A helical surface that mixes methionine and alanine with acidic and basic side chains poses a double problem: a binder must cover the nonpolar groups while leaving the nearby charges either solvated or paired. The surface considered here belongs to the flagellar protein FliT from Gluconobacter, and the binder is a nanobody. All structures and effects on binding are evaluated in silico, not measured.

Target sequence: MAQVELAVLLEGMAMQYAKAFSECRRLEAILLDACCQKEGTSLQGLDVLMQELEQMSVLCHRLSMQSDVQGVQISDRAIEHLTLSHLRGVLRGRPIASYAAGADVELF

Starting nanobody sequence: QLQLVESGGGLVQAGGSMRLSCAASRNADILLMGWHRQAPGKQRELVAKILLYHFEYADSVKGRFTISRDNTKNTVYLQMNSLKVEDTAVYYCAARMADDNNTYWGQGTQVTVSS

A model of the two together, with the target as the first chain:
């Protein structure tokens, strides 16, 4: 049965949430530039989403550092069912580059 | 390609302070930056990291070391106070990019704490 370190999975999740947060910030800046300070429910919804992404990123990051998480192994099965291949790689701690096949698992 | 350049290392007496700097070659898309260290004969270990605006420290340096980041200069800093002989190591700057999830490493800077 294939296994993954829980700390590695949590760090990968933290990175994905942080990436999503950064993309939302970039898109917000583009929209505000294009619309000269547009008011609307969609921008308020974006603010809420960004707060949630940031908090989830922080949570996963802190959990990946906790001593009771270190060394814990879990089944890879749930990751294997994800359809986005880059996401499977990130959650397994693998670089996205093509030489990631057989690459060492990397915890930051 | 991302290049990381450390500076600020050297010799310091126990109880003293030192500040390390790490400049990155480009400004965009660095989500995670941090410092690792490797003492002679030991494995490289995490010292401190920043993800977005949130930071974490190894237990051995909490309260003594402070990591900070200046995004306008694309630079990360490590302020090391109350230094101990066991802090002696080569300190490496590290960064992980949003786009490729690769970890990029600097060449390292020696920190030596004498008693």
């Amino acid at each position: 049965m294939a296994q993954v370190e829980l700390a590695v999975l949590l760090e990968g999740m933290a990175m994905q949430y942080a990436k999503a947060f950064s993309e939302c910030r970039r898109l917000e800046a583009i929209l505000l530039d294009a619309c000269c300070q547009k008011e609307g429910t969609s921008l308020q919804g974006l603010d809420v989403l960004m707060q949630e992404l940031e908090q989830m990123s922080v949570l996963c990051h802190r959990l990946s550092m906790q001593s009771d998480v270190q060394g814990v192994q879990i089944s890879d099965r749930a990751i294997e069912h994800l359809t986005l291949s880059h996401l499977r790689g990130v959650l397994r701690g693998r670089p996205i580059a093509s030489y990631a096949a057989g690459a060492d698992v990397e915890l930051f | 390609q991302l290049q990381l350049v450390e500076s600020g290392g050297g010799l310091v007496q126990a109880g003293g302070s030192m500040r390390l700097s790490c400049a990155a070659s480009r400004n965009a898309d660095i989500l995670l930056m941090g410092w690792h260290r490797q003492a002679p004969g030991k494995q490289r270990e995490l010292v401190a990291k920043i993800l977005l605006y949130h930071f974490e420290y190894a237990d051995s340096v909490k309260g003594r070391f402070t990591i900070s980041r200046d995004n306008t200069k694309n630079t990360v800093y490590l302020q090391m106070n109350s230094l101990k002989v066991e802090d002696t190591a080569v300190y490496y700057c590290a960064a992980r990019m949003a786009d490729d999830n690769n970890t990029y490493w600097g060449q390292g800077t020696q920190v030596t704490v004498s008693s």

Residues are numbered sequentially along each chain, without an antibody numbering scheme. Each step is compared with the parent sequence, meaning the best design up to that point.

In the starting binder, Asn101Pro/Thr103Arg is predicted to boost binding greatly. In CDR3, Thr103 hydrogen-bonds to target Glu106 and rests against target Phe108, whereas Arg103 forms a salt bridge with target Glu11 and a backbone hydrogen bond to target Tyr99. Position 101 moves from target Val90 and Ile96 to target Gly89 as the binder repositions. Charge pairing and a stiffer loop may both contribute, and both mutations are carried forward.

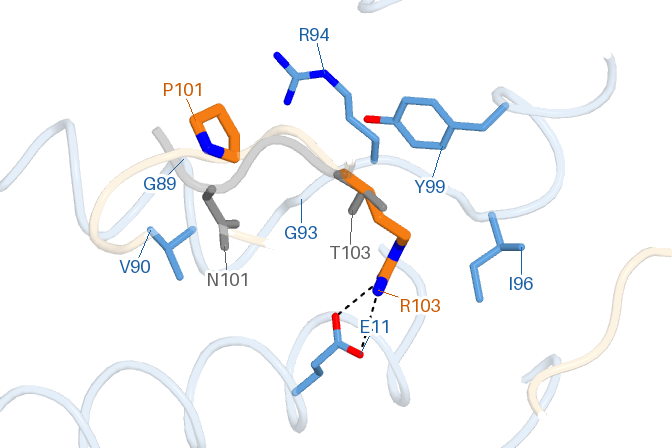
Asn101Pro/Thr103Arg near target Glu11, Gly89 and Tyr99, with the old binder overlaid on the new pose, old side chains in gray, new ones in orange and target residues in blue. In every panel, a dashed line is a polar contact in that particular model; some don't hold up in repeat predictions, and the text doesn't count them.

Leu31Ile/Tyr53Phe is expected to give a far poorer binder than the parent sequence. Leu31 in CDR1 lies against target Met15, and Tyr53 in CDR2 contacts and hydrogen-bonds to target Arg25. The variant cannot be placed reliably on the target. Although both mutations look conservative, one moves a side-chain branch and the other removes a hydroxyl, and either could spoil the fit.

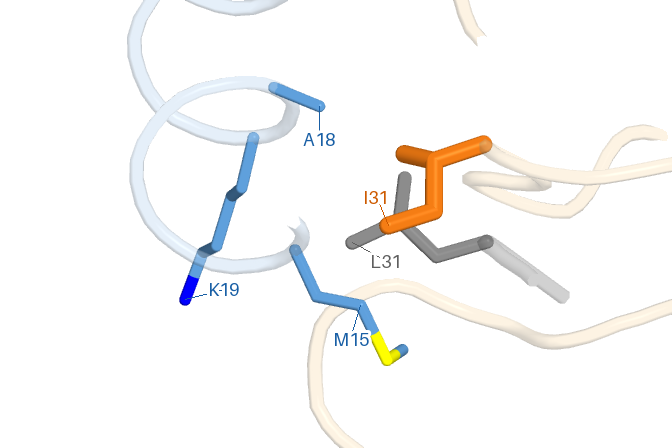
Leu31Ile beside target Met15, Ala18 and Lys19.

Applied to the parent sequence, Leu51Ile/Pro101Leu strongly disfavors predicted binding. Leu51 in CDR2 sits among target Ala14, Met15, Ala18 and His61, while Pro101 meets target Gly89. No dependable complex emerges after mutation. The largely nonpolar patch may need the particular shape of leucine, though the loss of proline could also matter.

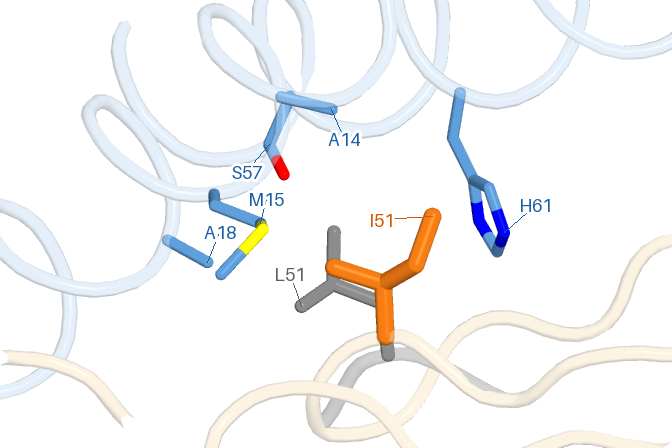
Leu51Ile overlaid on the earlier pose, among target Ala14, Met15, Ala18 and His61.

In this binder, His54Tyr/Asp99Glu sharply reduces modelled binding. In CDR2, His54 hydrogen-bonds to target Glu54 and touches target Val58, whereas Tyr54 lies against target Val58 and Arg62. In CDR3, Glu99 keeps the salt bridge that Asp99 makes with target Lys19. However, the binder shifts and its Lys49 loses a salt bridge to target Glu11, so the cost may arise partly away from the mutated positions.

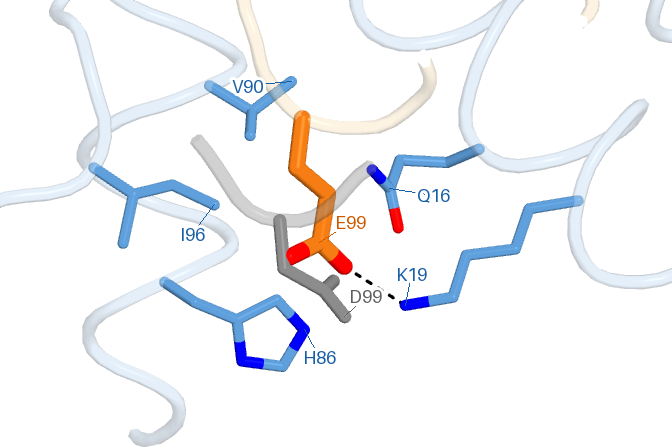
Asp99Glu with target Lys19, His86 and Val90.

With Leu51Gln/His54Asn, the nanobody is expected to bind far less well than the parent sequence. No credible bound arrangement is found. Glutamine would bring a polar amide to the patch around target Ala14 and Ala18 that Leu51 covers, and asparagine may not reproduce the contacts of His54 with target Glu54 and Val58.

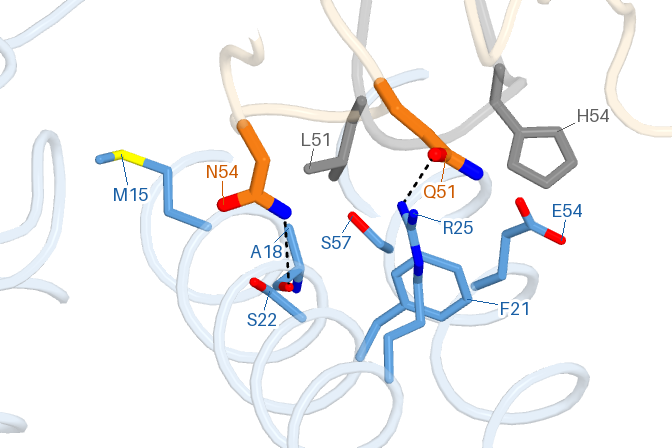
Leu51Gln/His54Asn with target Met15, Ala18 and Glu54.

Introduced into the parent sequence, Pro101Ala/Arg103His disfavors computed binding. Ala101 retains the contact with target Gly89 and adds a backbone hydrogen bond with target Arg94. His103 touches target Gly93 and bonds to the target's Arg94 backbone, but offers target Glu11 a hydrogen bond in place of a salt bridge. The added bonds apparently do not offset the loss of charge, loop rigidity or both.

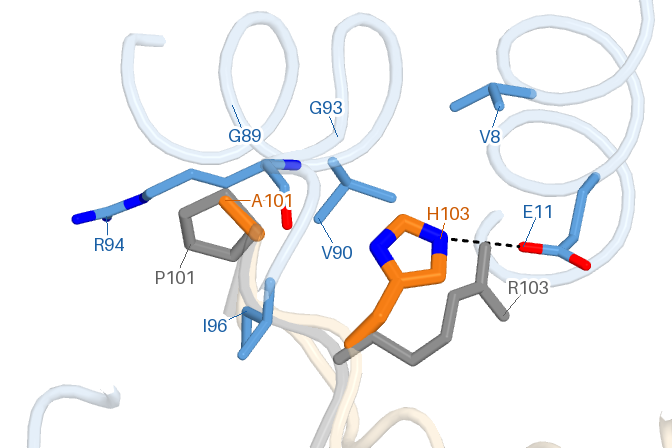
Pro101Ala/Arg103His near target Glu11, Gly89, Gly93 and Arg94.

Lys49Gln/Arg96Ala is predicted to reduce binding severely. Lys49 in CDR2 and Arg96 in CDR3 both form salt bridges with target Glu11. The lysine also hydrogen-bonds to target Ser64, and the arginine to the backbone of target Val90. The variant has no well-defined pose, plausibly because two positive partners of the same carboxylate disappear together.

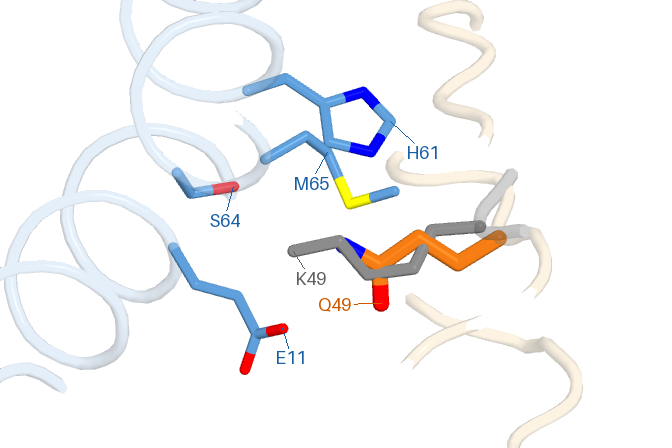
Lys49Gln overlaid on the earlier pose, with target Glu11, His61, Ser64 and Met65.

Asn102His/Tyr104Asn in CDR3 gives a much poorer predicted binder than the parent sequence. Asn102 hydrogen-bonds to target Arg94, whereas His102 finds no lasting partner, and the pose changes. Position 104 has no stable target contact before or after, so any effect there is probably indirect, perhaps through support of the loop.

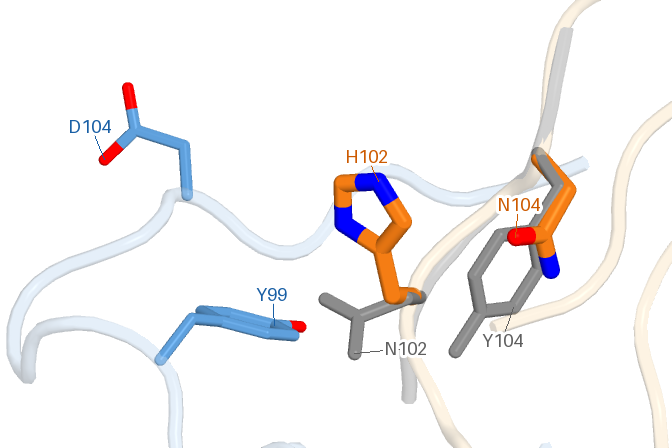
Asn102His/Tyr104Asn near target Tyr99 and Asp104, with the old binder overlaid on the new pose.

Applied to the parent sequence, Ile50Val/Pro101Gly disfavors modelled binding. Either residue at CDR2 position 50 only grazes target His61. Gly101 trades the contact of proline with target Gly89 for glancing ones nearby, and the shifted binder loses its salt bridge to target Lys19 and a hydrogen bond to target Arg94. A more flexible CDR3 is a plausible cause.

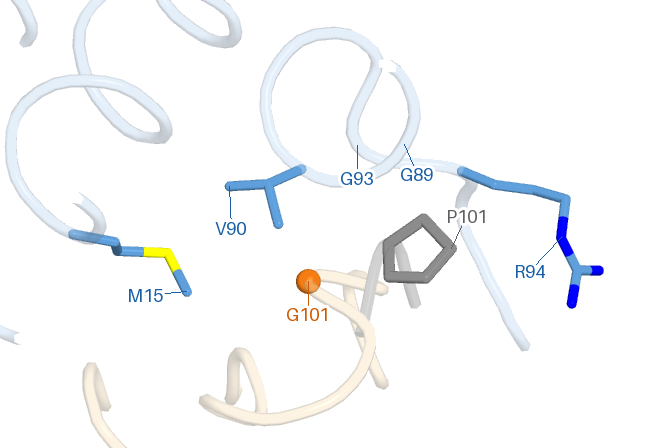
Pro101Gly with target Met15, Gly89, Val90 and Gly93.

In this binder, Tyr53Glu/Ala58Ile boosts predicted binding. Glu53 replaces the hydrogen bond of tyrosine to target Arg25 with a salt bridge, while binder Leu52 loses contact with target Phe21. Position 58, also in CDR2, only brushes target Met65 in both designs. Charge complementarity is the more visible explanation, but the step does not separate the mutations, and both enter the parent sequence.

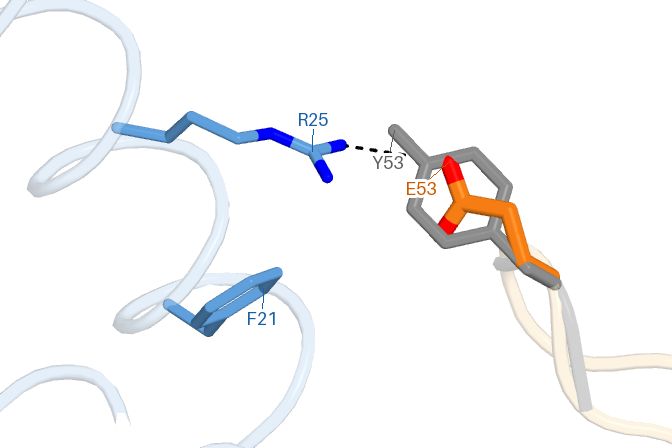
Tyr53Glu beside target Phe21 and Arg25.

Leu31Asp/Leu51Asn is expected to yield a far weaker binder than the updated parent sequence. Both leucines contact target Met15, and Leu51 also covers target Ala14 and Ala18. The variant adopts no reliable binding mode, consistent with the cost of burying a carboxylate and an amide against nonpolar side chains.

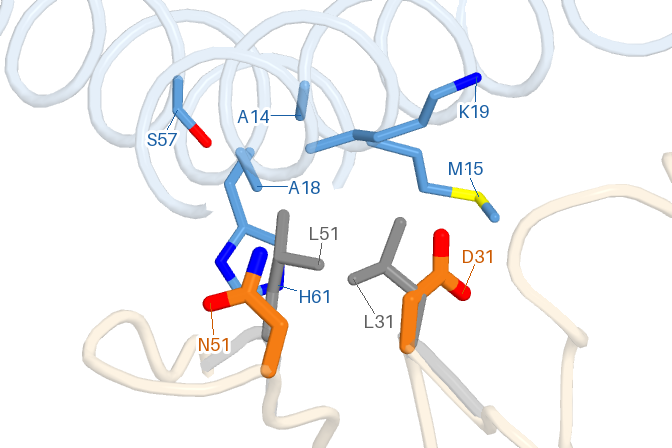
Leu31Asp/Leu51Asn overlaid on the earlier pose, with target Ala14, Met15, Ala18 and Lys19.

In the parent sequence, Leu32Tyr/Lys49Val strongly disfavors computed binding. In CDR1, Leu32 contacts target Glu11 and Met15, whereas Tyr32 contacts target Met15 and His61. Val49 still touches target His61 but cannot make the polar bonds of lysine to target Glu11 and Ser64. The binder moves and Leu51 leaves its nonpolar patch, suggesting that added bulk, lost charge or both disturb the wider interface.

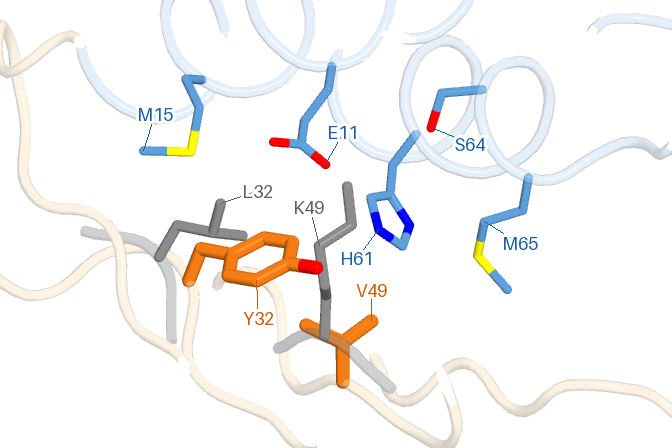
Leu32Tyr/Lys49Val with target Glu11, Met15, His61 and Ser64.

Glu53Asp/Arg96Tyr greatly reduces predicted binding. Glu53 pairs with target Arg25, and Arg96 pairs with target Glu11 while lying along target Met15. Aspartate keeps the charge with less reach, and tyrosine cannot form a salt bridge. Either could be costly, but there is no trustworthy structure of the variant complex to distinguish them.

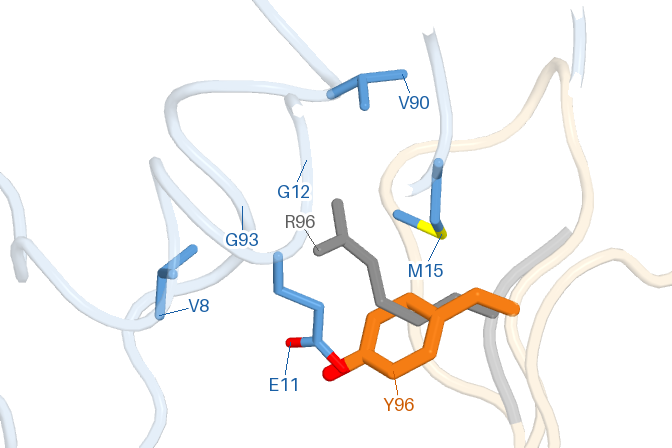
Arg96Tyr with target Glu11, Met15 and Val90.

With Leu51Ser/Glu56Tyr, the expected result is a far poorer binder than the parent sequence. Glu56 in CDR2 forms a salt bridge with target Arg62 and contacts target His61 and Met65. Tyrosine removes that charge, and serine is probably too small and polar to cover the patch beneath Leu51. Where this variant would sit on the target remains unresolved.

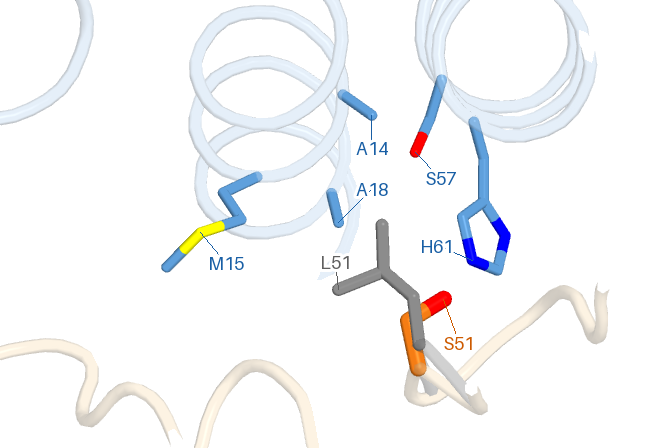
Leu51Ser overlaid on the earlier pose, among target Ala14, Met15, Ala18 and His61.

Applied to the parent sequence, Ile58Met/Asp99Ser is predicted to disfavor binding. Met58, like isoleucine, only skims target Met65. Ser99 gives up the salt bridge to target Lys19 and gains no persistent contact, which makes the missing charge the likelier cause.

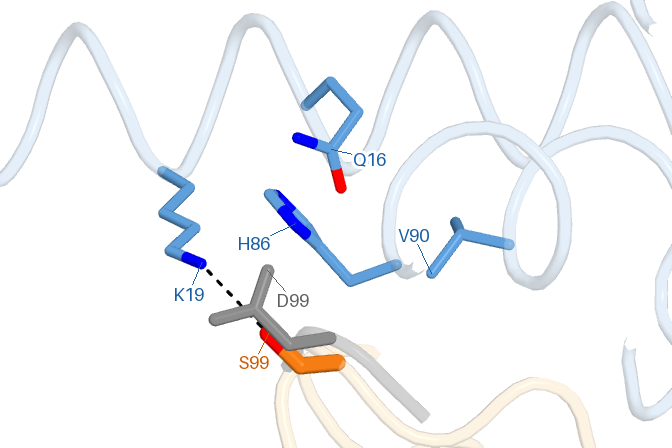
Asp99Ser near target Gln16, Lys19 and His86.

In this binder, Lys49Gln/Ile58Pro sharply reduces modelled binding. Gln49 hydrogen-bonds to target His61 but lacks the links of lysine to target Glu11, Ser64 and Met65, and Pro58 has no regular target partner. The pose changes, drawing binder Leu51 off target Ala14, Met15 and Ala18. The lysine may help hold the binder in register, although proline could also distort the backbone.

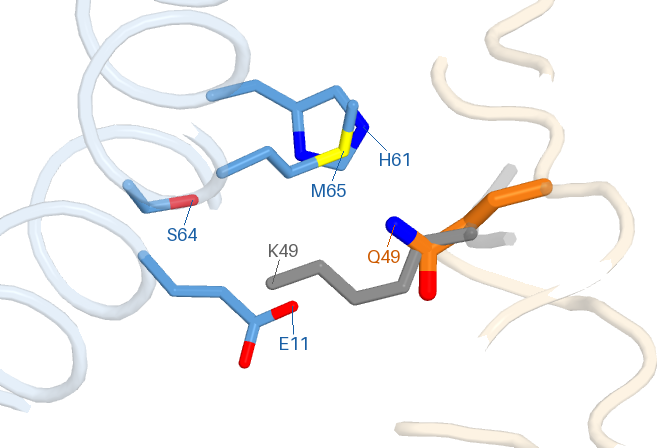
Lys49Gln with target Glu11, His61, Ser64 and Met65.

His54Tyr/Asn102Tyr is expected to bind about on par with the parent sequence. Tyr54 preserves the contacts with target Glu54 and Val58 and adds a backbone hydrogen bond to target His61. Tyr102 exchanges a hydrogen bond to target Arg94 for packing against target Arg94 and Ile96. Binder Glu53 and Arg103 lose their salt bridges, so gains and losses may cancel. Tyr54 is thus tolerated in this setting, unlike in its earlier pairing with Glu99, but neither mutation is retained.

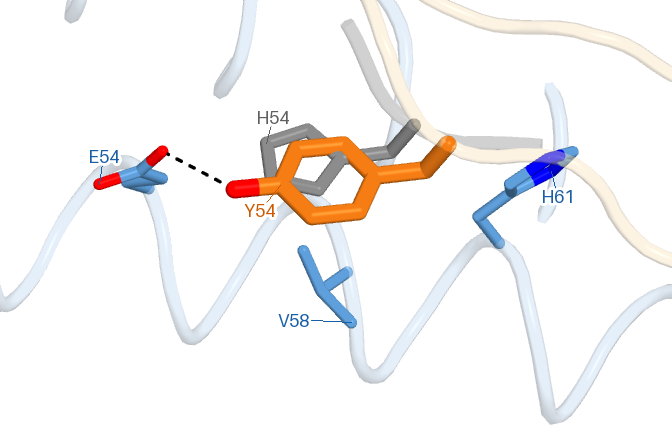
His54Tyr beside target Glu54, Val58 and His61.

Introduced into the parent sequence, Phe55Pro/Tyr57Ser favors predicted binding. These CDR2 positions make only marginal contact with target His61 and Met65, respectively, both before and after, so their own contacts do not explain the result. Elsewhere, binder His54 gains a backbone hydrogen bond to target His61, and Pro101 settles against target Arg94 and Pro95 as CDR3 hydrogen bonds to that arginine are lost. An altered loop conformation may be responsible. Both mutations are kept.

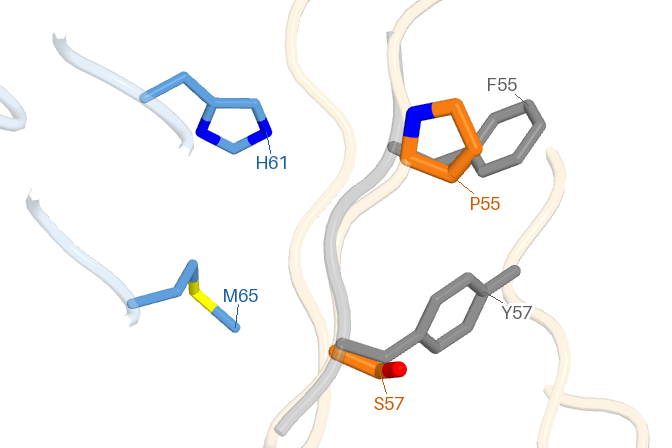
Phe55Pro/Tyr57Ser near target His61 and Met65.

The best design overall carries Tyr53Glu/Phe55Pro/Tyr57Ser/Ala58Ile/Asn101Pro/Thr103Arg. Its interface is modelled with confidence, and it is predicted to bind far better than the starting nanobody.

Final sequence: QLQLVESGGGLVQAGGSMRLSCAASRNADILLMGWHRQAPGKQRELVAKILLEHPESIDSVKGRFTISRDNTKNTVYLQMNSLKVEDTAVYYCAARMADDPNRYWGQGTQVTVSS

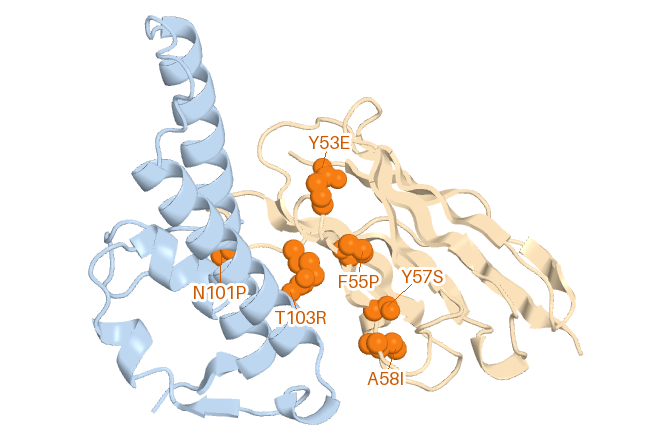
The whole final complex, with the target in pale blue, the binder in pale orange and the side chains that differ from the start as orange spheres.

The predictions favor a nonpolar center bordered by matched charges, although every step pairs two mutations and individual roles remain inferences. At the center, binder Leu51 covers target Ala14, Met15, Ala18 and His61, assisted by binder Leu31, Leu32 and Leu52. Beside it, target Glu11 is best served by long, positive side chains, namely binder Lys49, Arg96 and Arg103. Acidic binder residues suit the basic rim, with Asp99 facing target Lys19 and Glu56 facing target Arg62. Glu53 can pair with target Arg25, but that bridge is not a firm part of the final interface.

The favored binder loops have proline at position 101 and the combination of Pro55 and Ser57, while positions 54 and 102 can accept tyrosine together. The predictions argue against polar or beta-branched replacements for binder Leu31 and Leu51, against neutralizing the partners of target Glu11, Lys19 or Arg62, and against exchanging binder Pro101 for a more flexible residue.